Target, an HK97 gp10 family phage protein from Bordetella (possibly one domain of it): MATRRAGTLGIQATLKQIRSFEQSMNAEIADVVSETADAVLDSAQRSMRNTSNGQIKGGRPVSQPGEAPNVDSGELVNSLGVDYRGTVADVYTNDFKAAWLEFGIQQMPARPFLGPALQRNRFEFFKKLRGIVEIARKRSGQ
Starting binder, a nanobody of 114 residues: QVQLQESGGGLVQAGGSLRLSCAASGSTDSIAAMGWYRQAPGKQREFVAISAMGMSDYAGSVKGRFTISRDNAKNTVYLQMNSLEPEDTAVYYCNVFADLRDYWGQGTQVTVSA

Modelled complex:
């Protein structure tokens, strides 16, 4: 903070206004975050359920490098979930092979499914967030 | 292209031990991971243990009681189950991840009596 306070009363009023603005936005942000997390989960699952025609391994096609993995036994696709924590949500999996598929390992090229699902949903997420900021700004007299 | 043969299940009293084995045959050069899952009646199949790339990991409910080991020359994975509890009762399935495919054994029953 490079500027001096205008006065003790003026500074306290400004800080209260900032806190009130943050609180009014948190509920709306939480809604957008949870909606976006659900969309990301759905987008990831659909990309895996939309079977690609790559090489045949063990009698069934596997996806090409760079494409989401095909559903096989369902263990990966069914392990995906969302953990909602207010203005944060985690789209997660406890399946050990998820990291290998997402990022690749030495002899297995990446077949990302979470990263692309996030990218497909990022524009709408930021559009909704921008709308929240605009509405909150108008309410505060900006 | 990968066939799995499980063995070692059975009936044991609480506090006892069992050792499961699973031998893989067929196209075994592409095996990235070998492990164990289990399914109790009326429940979804759940992860138990995995051996991959010289590392091992376990479900929280079995850590410290179960030990996975692997004989790469025989393409065989073992699950040493100690301090067994009635809640460990399930069909235990061998799982192999190879060529982006999951391969499953037929399962072996483990029953832990009180």
């Amino acid at each position: 903070m490079a500027t001096r306070r205008a006065g003790t009363l003026g500074i306290q009023a400004t800080l209260k206004q900032i806190r009130s603005f943050e609180q009014s936005m948190n509920a709306e942000i939480a809604d957008v975050v949870s909606e976006t997390a659900d969309a990301v989960l759905d987008s990831a699952q659909r990309s895996m359920r939309n079977t690609s025609n790559g090489q045949i391994k063990g009698g069934r096609p596997v996806s090409q490098p760079g494409e989401a993995p095909n559903v096989d036994s369902g263990e990966l696709v069914n392990s995906l979930g969302v953990d909602y924590r207010g203005t944060v949500a985690d789209v997660y999996t406890n399946d050990f092979k998820a990291a290998w598929l997402e990022f690749g390992i030495q002899q297995m090229p990446a077949r990302p499914f979470l990263g692309p699902a996030l990218q497909r949903n990022r524009f709408e997420f930021f559009k909704k967030l921008r709308g929240i900021v605009e509405i909150a700004r108008k309410r505060s007299g900006q | 292209q990968v066939q799995l043969q499980e063995s070692g299940g059975g009936l044991v009293q609480a506090g006892g031990s069992l050792r499961l084995s699973c031998a893989a045959s067929g196209s075994t050069d592409s095996i990235a991971a070998m492990g164990w899952y289990r399914q109790a009646p009326g429940k979804q199949r759940e992860f138990v243990a995995i051996s991959a790339m010289g590392m091992s990991d376990y479900a929280g409910s079995v850590k410290g009681r179960f030990t996975i080991s692997r004989d790469n020359a025989k393409n065989t994975v073992y699950l040493q189950m100690n301090s067994l509890e009635p809640e460990d009762t399930a069909v235990y399935y061998c799982n192999v991840f190879a060529d982006l495919r999951d391969y499953w054994g037929q399962g072996t029953q483990v029953t832990v009596s009180a």

The site on the target combined a greasy patch with a charged rim. Phe96, Trp100, Leu101, Ile105 and Met108 of the target supplied the nonpolar surface, with Lys97 among them. Beside them lay a strand and loop region carrying Lys57, Gly58, Arg60, Val62, Asp72 and Ser73, with Glu75 and Arg111 also in reach. The starting nanobody met the patch with its CDR1 and CDR2 and with Phe97 of CDR3, while the rest of CDR3 ran along the strand and loops. Its framework residue Arg45 formed a salt bridge with target Glu75. Numbers run sequentially along each chain and do not follow an antibody numbering scheme. Every structure and every binding effect described here was computed, not measured, and any of them could be mistaken.

The first design changed CDR1 of the binder with the substitution Ala32→Asp. Ala32 was a marginal neighbor of target Trp100, touching it only lightly. Carrying Ala32→Asp, the binder was predicted to be impaired in binding in relation to the parent, which stayed as it was. The model gave no dependable placement for the new side chain, so its contacts could not be read. A likely reason is that a charged group gains little beside a large aromatic one.

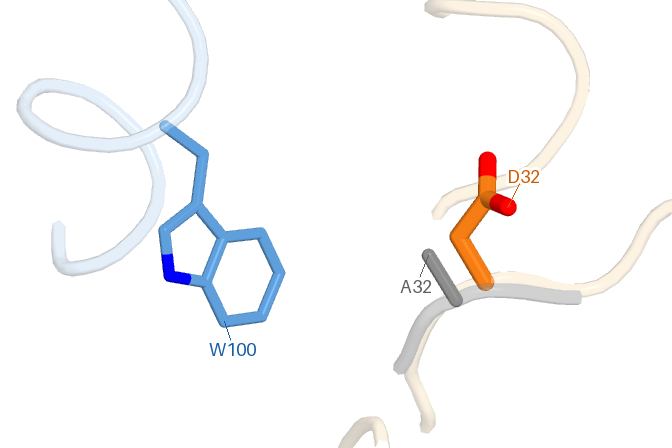
Ala32→Asp in the binder, with the old side chain in gray, the new one in orange and target Trp100 in blue. Each close-up shows one of several predicted models, with close polar atoms joined by dashes; a bond that most other predictions lack is treated as absent in the text.

The second design made the substitution Phe97→Asp in CDR3. Phe97 of the binder packed against Lys97 and Trp100 of the target. Entry — Phe97→Asp, binder against the target: a large predicted regression from the parent, which was kept. No trustworthy pose came with it. Asp is small and charged, and it probably could not replace the nonpolar ring against Trp100, even with a lysine close by.

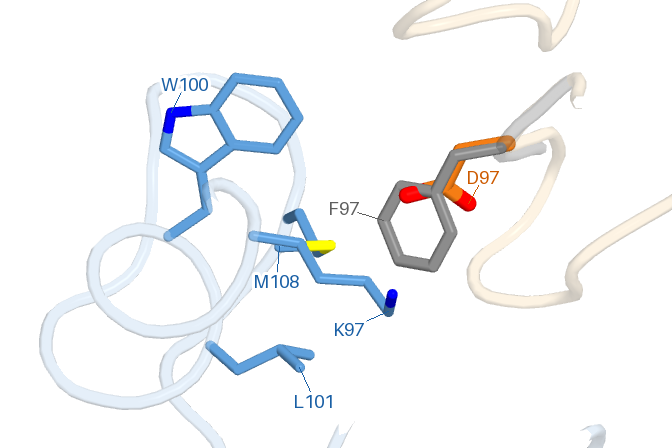
Phe97→Asp in the binder, laid onto the earlier design's pose, with target Lys97, Trp100, Leu101 and Met108.

The third design carried Ala33→Arg in CDR1. Ala33 was a small residue resting against target Trp100. CDR1 substitution, Ala33→Arg in the binder: predicted to weaken binding to the target greatly, so the parent was retained. The modelled arrangement was too uncertain to interpret. Arg is far larger than Ala and brings a positive charge close to target Lys97, and either feature could account for the loss.

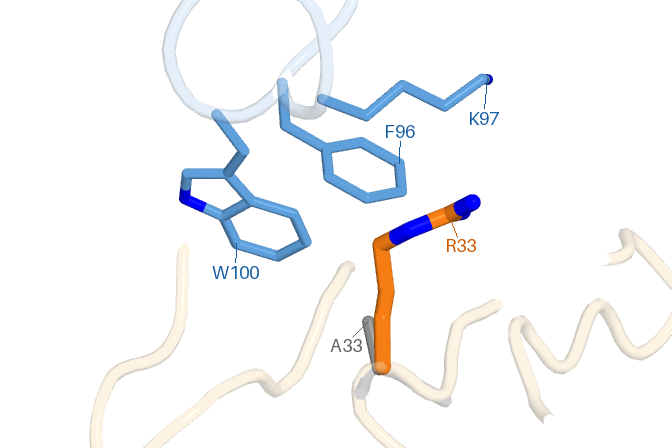
Ala33→Arg in the binder, laid onto the earlier design's pose, with target Phe96, Lys97 and Trp100.

The fourth design had Tyr103→Phe, near the end of CDR3. Tyr103 made only light contact with Lys57 and Gly58 of the target. With Tyr103→Phe, the binder was expected to be impaired in binding compared with the parent, which was not replaced. The new contacts were not resolved with confidence. The substitution removes only a hydroxyl group, so the loss of that polar group is the natural suspect, though no contact seen beforehand confirmed it.

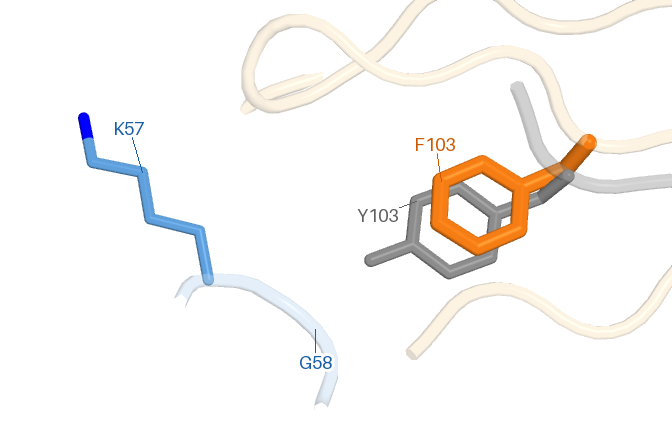
Tyr103→Phe in the binder, with target Lys57 and Gly58.

The fifth design placed a larger side chain in CDR2, Ile50→Phe. Ile50 of the binder packed against target Phe96. Entry — Ile50→Phe, binder against the target: a predicted improvement on the parent. The substitution was carried forward, and the binder with Phe50 became the new parent. Phe50 kept the contact with target Phe96, and the neighboring binder residue Ala33 now packed there too. An aromatic ring probably offered more nonpolar surface to this part of the target.

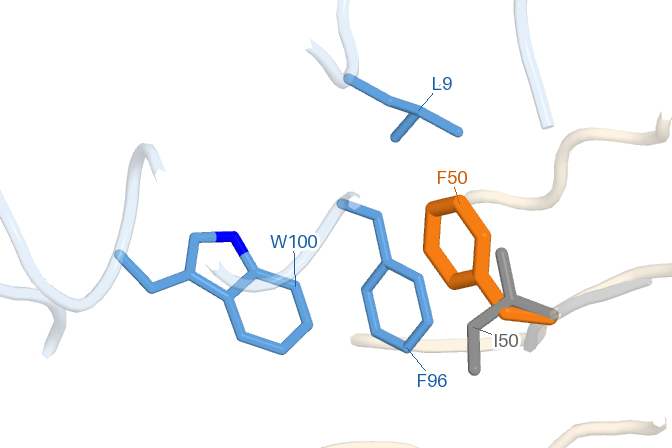
Ile50→Phe in the binder, with target Leu9, Phe96 and Trp100.

The sixth design tested Arg101→Asn in CDR3. Arg101 was the busiest residue of the binder. Its side chain hydrogen-bonded to the backbone of target Lys57 and Gly58, formed a salt bridge with Asp72, and packed along Lys57, Arg60, Val62 and Asp72, although it also sat near the like charge of Arg60. CDR3 substitution, Arg101→Asn in the binder: modelled as weakening binding to the target by a wide margin, and the Phe50 parent stood. No reliable set of replacement contacts emerged. Asn is shorter and still polar, so it likely had too little side chain to cover the same surface.

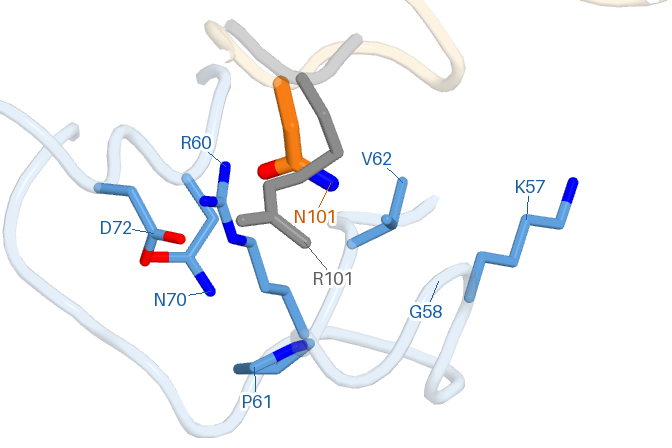
Arg101→Asn in the binder, with target Lys57, Gly58, Arg60, Pro61, Val62, Asn70 and Asp72.

The seventh design returned to position 103 with Tyr103→Trp. The tyrosine still made only light contact with target Lys57 and Gly58. Carrying Tyr103→Trp, the binder was predicted to bind less well than the parent, and the substitution was dropped. Trp103 did pack on target Gly58, but binder Gln1 lost its own packing there, and Arg101 lost its hydrogen bond to the backbone of Lys57. The larger ring appears to have gained its contact at its neighbors' expense.

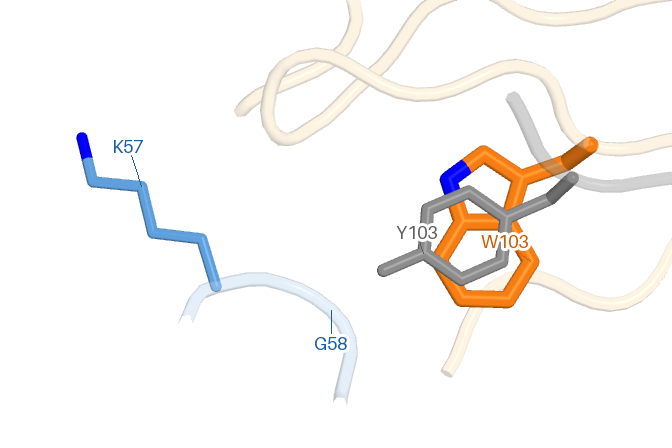
Tyr103→Trp in the binder, with target Lys57 and Gly58.

The eighth design substituted Arg101→Tyr, at the position where arginine made its hydrogen bonds, salt bridge and packing against the target strand and Asp72. Entry — Arg101→Tyr, binder against the target: a predicted regression from the parent, which remained in place. The pose was not firm enough to show what Tyr101 touched. Tyrosine offers plenty of surface, but its rigid, bulky ring may have suited this stretch poorly.

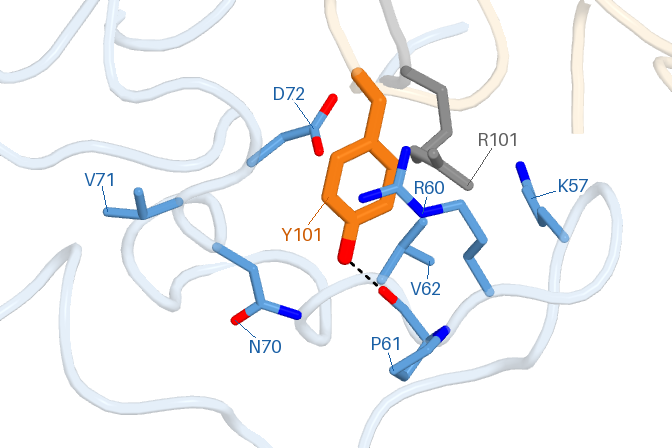
Arg101→Tyr in the binder, with target Lys57, Arg60, Pro61, Val62, Asn70, Val71 and Asp72.

The ninth design lengthened an acidic side chain in CDR3, Asp99→Glu. Asp99 of the binder packed against target Lys57. CDR3 substitution, Asp99→Glu in the binder: predicted to leave binding to the target about as it was, and the parent was kept. Glu99 packed against the same lysine. Both residues carry a negative charge, which suits a lysine partner, and the extra length seemed to matter little.

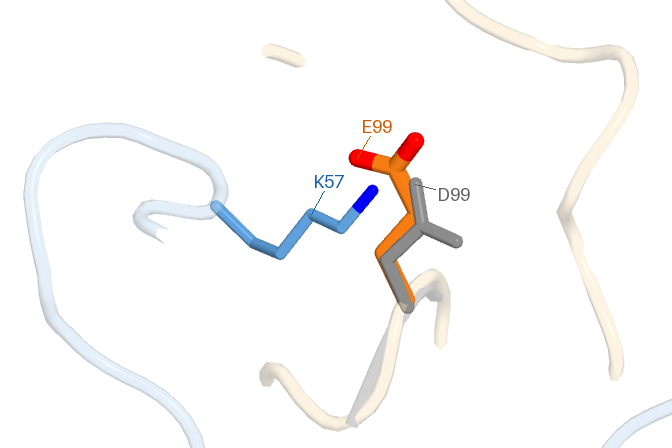
Asp99→Glu in the binder, with target Lys57.

The tenth design made the substitution Asp57→Ser in CDR2. Asp57 had no steady contact with the target. With Asp57→Ser, the binder was predicted to be impaired in binding relative to the parent, which went forward unchanged. Ser57 had no steady contact either, so the contacts do not explain the result.

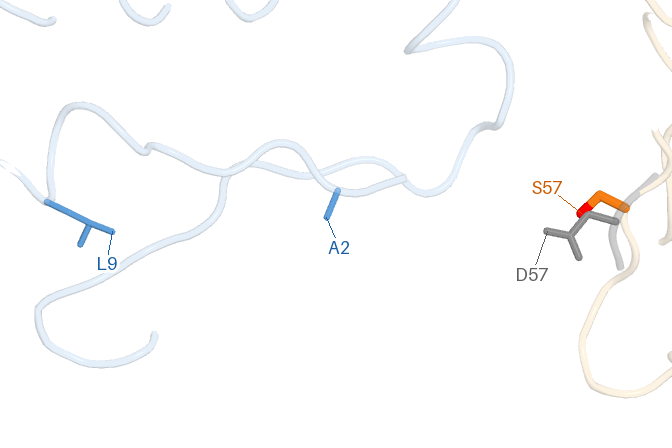
Asp57→Ser in the binder, with target Ala2 and Leu9.

The eleventh design put a flexible nonpolar side chain into CDR3, Phe97→Met. Phe97 of the binder was packed on target Lys97 and Trp100. Entry — Phe97→Met, binder against the target: a large computed regression from the parent, which was retained. The model was unsure where the altered binder sat. Since methionine is also nonpolar, the loss suggests that the aromatic ring itself mattered here, not just greasiness.

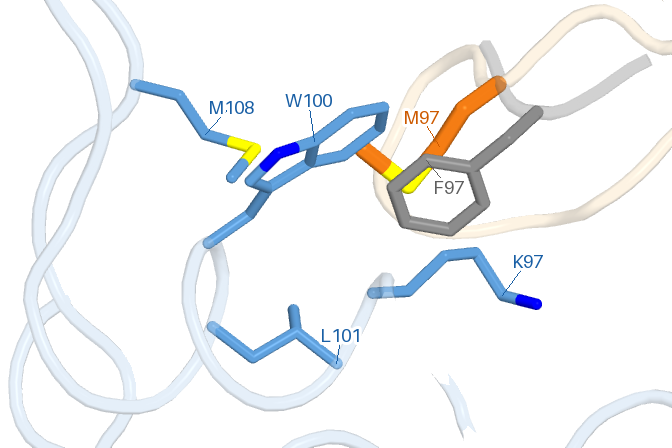
Phe97→Met in the binder, with target Lys97, Trp100, Leu101 and Met108.

The twelfth design repeated Phe97→Asp, this time in the parent carrying Phe50. Phe97 still packed on target Lys97 and Trp100. CDR3 substitution, Phe97→Asp in the binder: again predicted to weaken binding to the target greatly, leaving the parent in place. Once more there was no pose to rely on. The ring at position 50 evidently did not compensate for losing the one at 97.

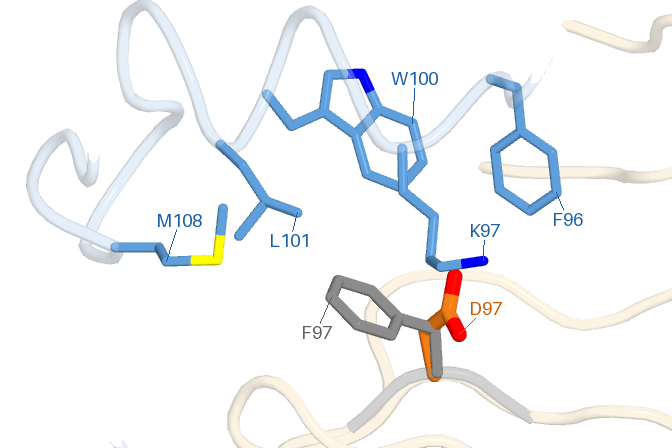
Phe97→Asp in the binder with Phe50, laid onto the earlier design's pose, with target Phe96, Lys97, Trp100, Leu101 and Met108.

The thirteenth design made the substitution Arg101→Leu. It gave up the arginine's hydrogen bonds to the backbone of target Lys57 and Gly58 and its salt bridge with Asp72, along with its closeness to Arg60. Carrying Arg101→Leu, the binder was predicted to be improved in binding in relation to the parent. The design with Phe50 and Leu101 became the new parent. Leu101 kept the packing on target Lys57, Arg60, Val62 and Asp72. Nearby, binder Asp99 gained a salt bridge with Lys57, while Asp102 gained a backbone hydrogen bond to Arg60 and packing on Ser73 but lost its salt bridge with Lys97. A compact nonpolar side chain, free of the like charge facing Arg60, probably suited the strand better.

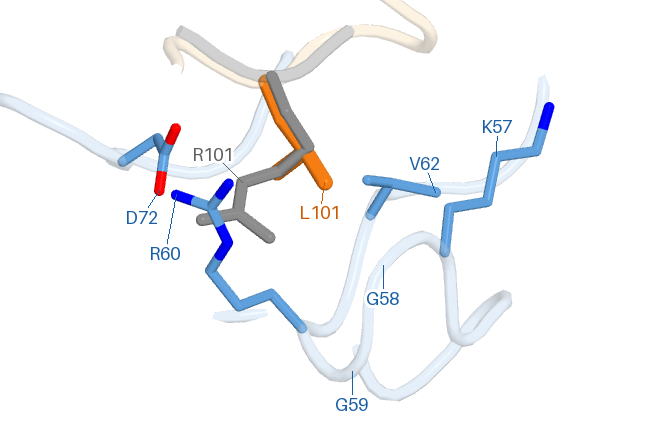
Arg101→Leu in the binder, with target Lys57, Gly58, Gly59, Arg60, Val62 and Asp72.

The fourteenth design substituted Phe97→Tyr. In this parent, Phe97 packed on target Lys97, Trp100 and Met108. Entry — Phe97→Tyr, binder against the target: essentially no predicted change from the parent, which was kept. Tyr97 held its packing on Lys97 and Trp100 but not on Met108. Keeping an aromatic ring was apparently enough to hold the position.

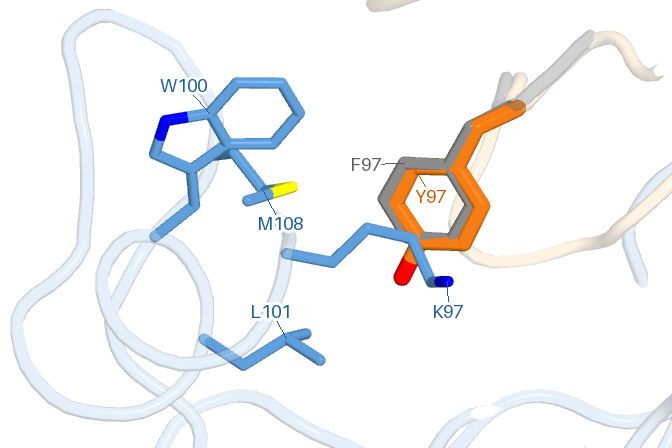
Phe97→Tyr in the binder, with target Lys97, Trp100, Leu101 and Met108.

The fifteenth design replaced the newer CDR2 residue, Phe50→Asp. Phe50 of the binder packed on target Phe96. CDR2 substitution, Phe50→Asp in the binder: predicted to weaken binding to the target severely, so Phe50 stayed. The contacts of Asp50 could not be assigned. A small charged group likely had nothing to offer the aromatic surface there.

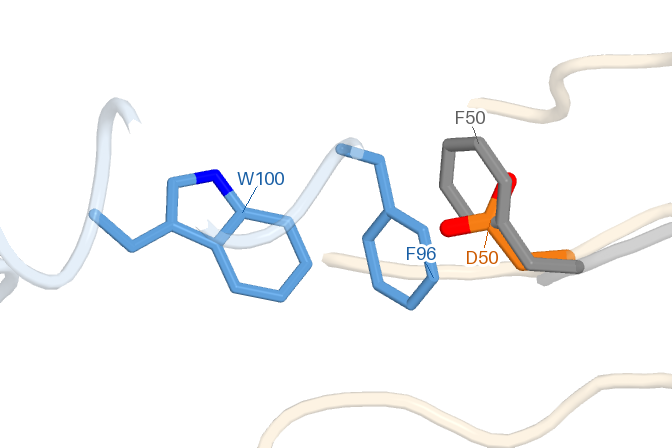
Phe50→Asp in the binder, with target Phe96 and Trp100.

The sixteenth design carried Asp102→His in CDR3. Asp102 made backbone hydrogen bonds to target Arg60 and Asp72, and hydrogen-bonded to and packed on Ser73, with the like charge of Asp72 nearby. With Asp102→His, the binder was expected to be greatly impaired in binding relative to the parent, which was held. No dependable contacts could be read for His102. Removing the like charge was evidently no remedy, and the bulkier ring may have disturbed a closely packed spot.

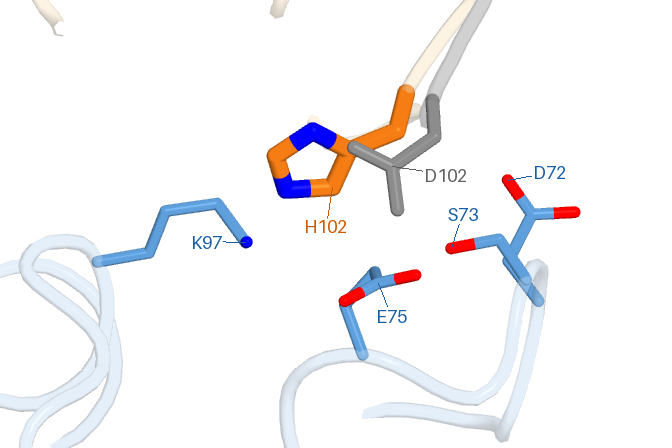
Asp102→His in the binder, laid onto the earlier design's pose, with target Asp72, Ser73, Glu75 and Lys97.

The seventeenth design shortened a CDR2 side chain, Met53→Thr. Met53 of the binder packed on target Trp100. Entry — Met53→Thr, binder against the target: little or no predicted change from the parent, which was left as it stood. Thr53 made no steady contact, which suggests that the methionine's packing contributed little by itself.

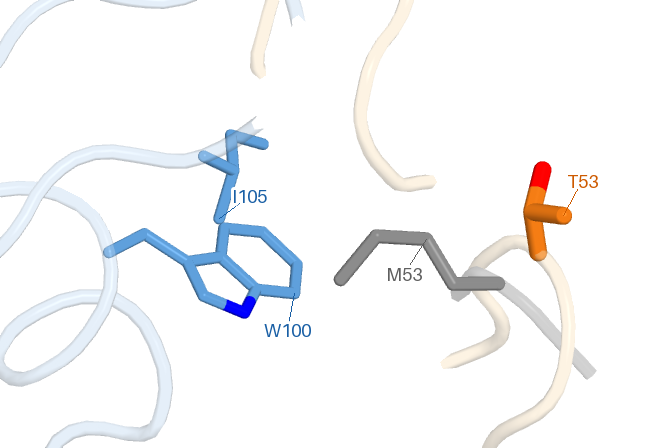
Met53→Thr in the binder, with target Trp100 and Ile105.

The eighteenth design made the substitution Ala52→Gly in CDR2. Ala52 packed on target Trp100. CDR2 substitution, Ala52→Gly in the binder: predicted to strengthen binding to the target, and it was carried forward. Gly52 itself only grazed Trp100, but binder Met55 now packed there. The smaller residue may have made room for it.

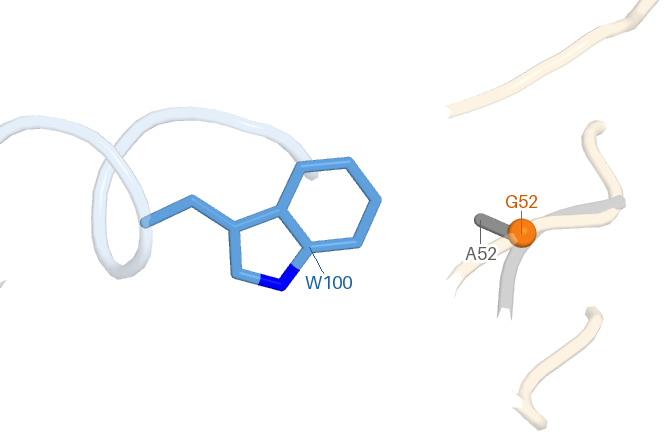
Ala52→Gly in the binder, with target Trp100.

That last design was the best overall, with Ile50→Phe, Arg101→Leu and Ala52→Gly together, and it was predicted to bind far better than the starting nanobody: QVQLQESGGGLVQAGGSLRLSCAASGSTDSIAAMGWYRQAPGKQREFVAFSGMGMSDYAGSVKGRFTISRDNAKNTVYLQMNSLEPEDTAVYYCNVFADLLDYWGQGTQVTVSA

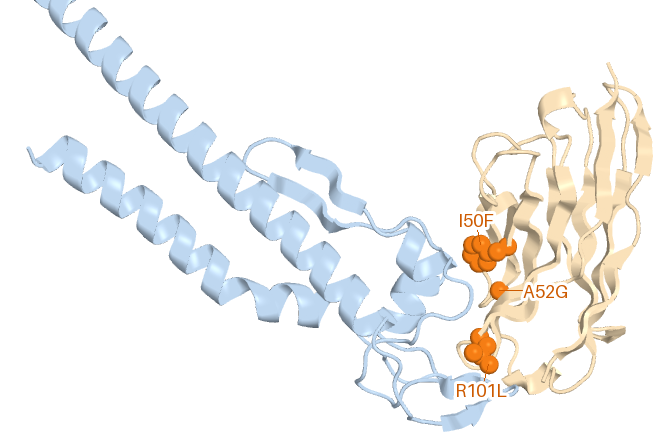
The whole final complex, with the target in pale blue, the binder in pale orange and the side chains that differ from the start as orange spheres.

For this target, the predictions favor a binder that covers Phe96 and Trp100 with nonpolar, largely aromatic side chains. Position 97 wanted an aromatic ring: Phe and Tyr fared alike, while Met and Asp were both predicted to cost a great deal. Position 50 favored Phe over Ile, and Asp was heavily penalized. Around them, small residues served best where they were tested. Arg at 33 and Asp at 32 were both unfavorable, and Gly at 52 was preferred to Ala. Position 53 looked tolerant.

Along the strand, position 101 favored Leu, which packs on Lys57, Arg60 and Val62 without adding positive charge. Arg was workable, Tyr worse and Asn much worse, so losing the charge helped only with a suitable side chain in its place. An acidic residue at 99 suited Lys57, with Asp and Glu about equal. Asp102 was best left alone, at least as against His, and Tyr103 was preferred to both Phe and Trp. Asp57 also seemed worth keeping, for reasons the contacts do not show. The salt bridge between binder Arg45 and target Glu75 persisted to the end but was never tested by substitution, so its value remains open.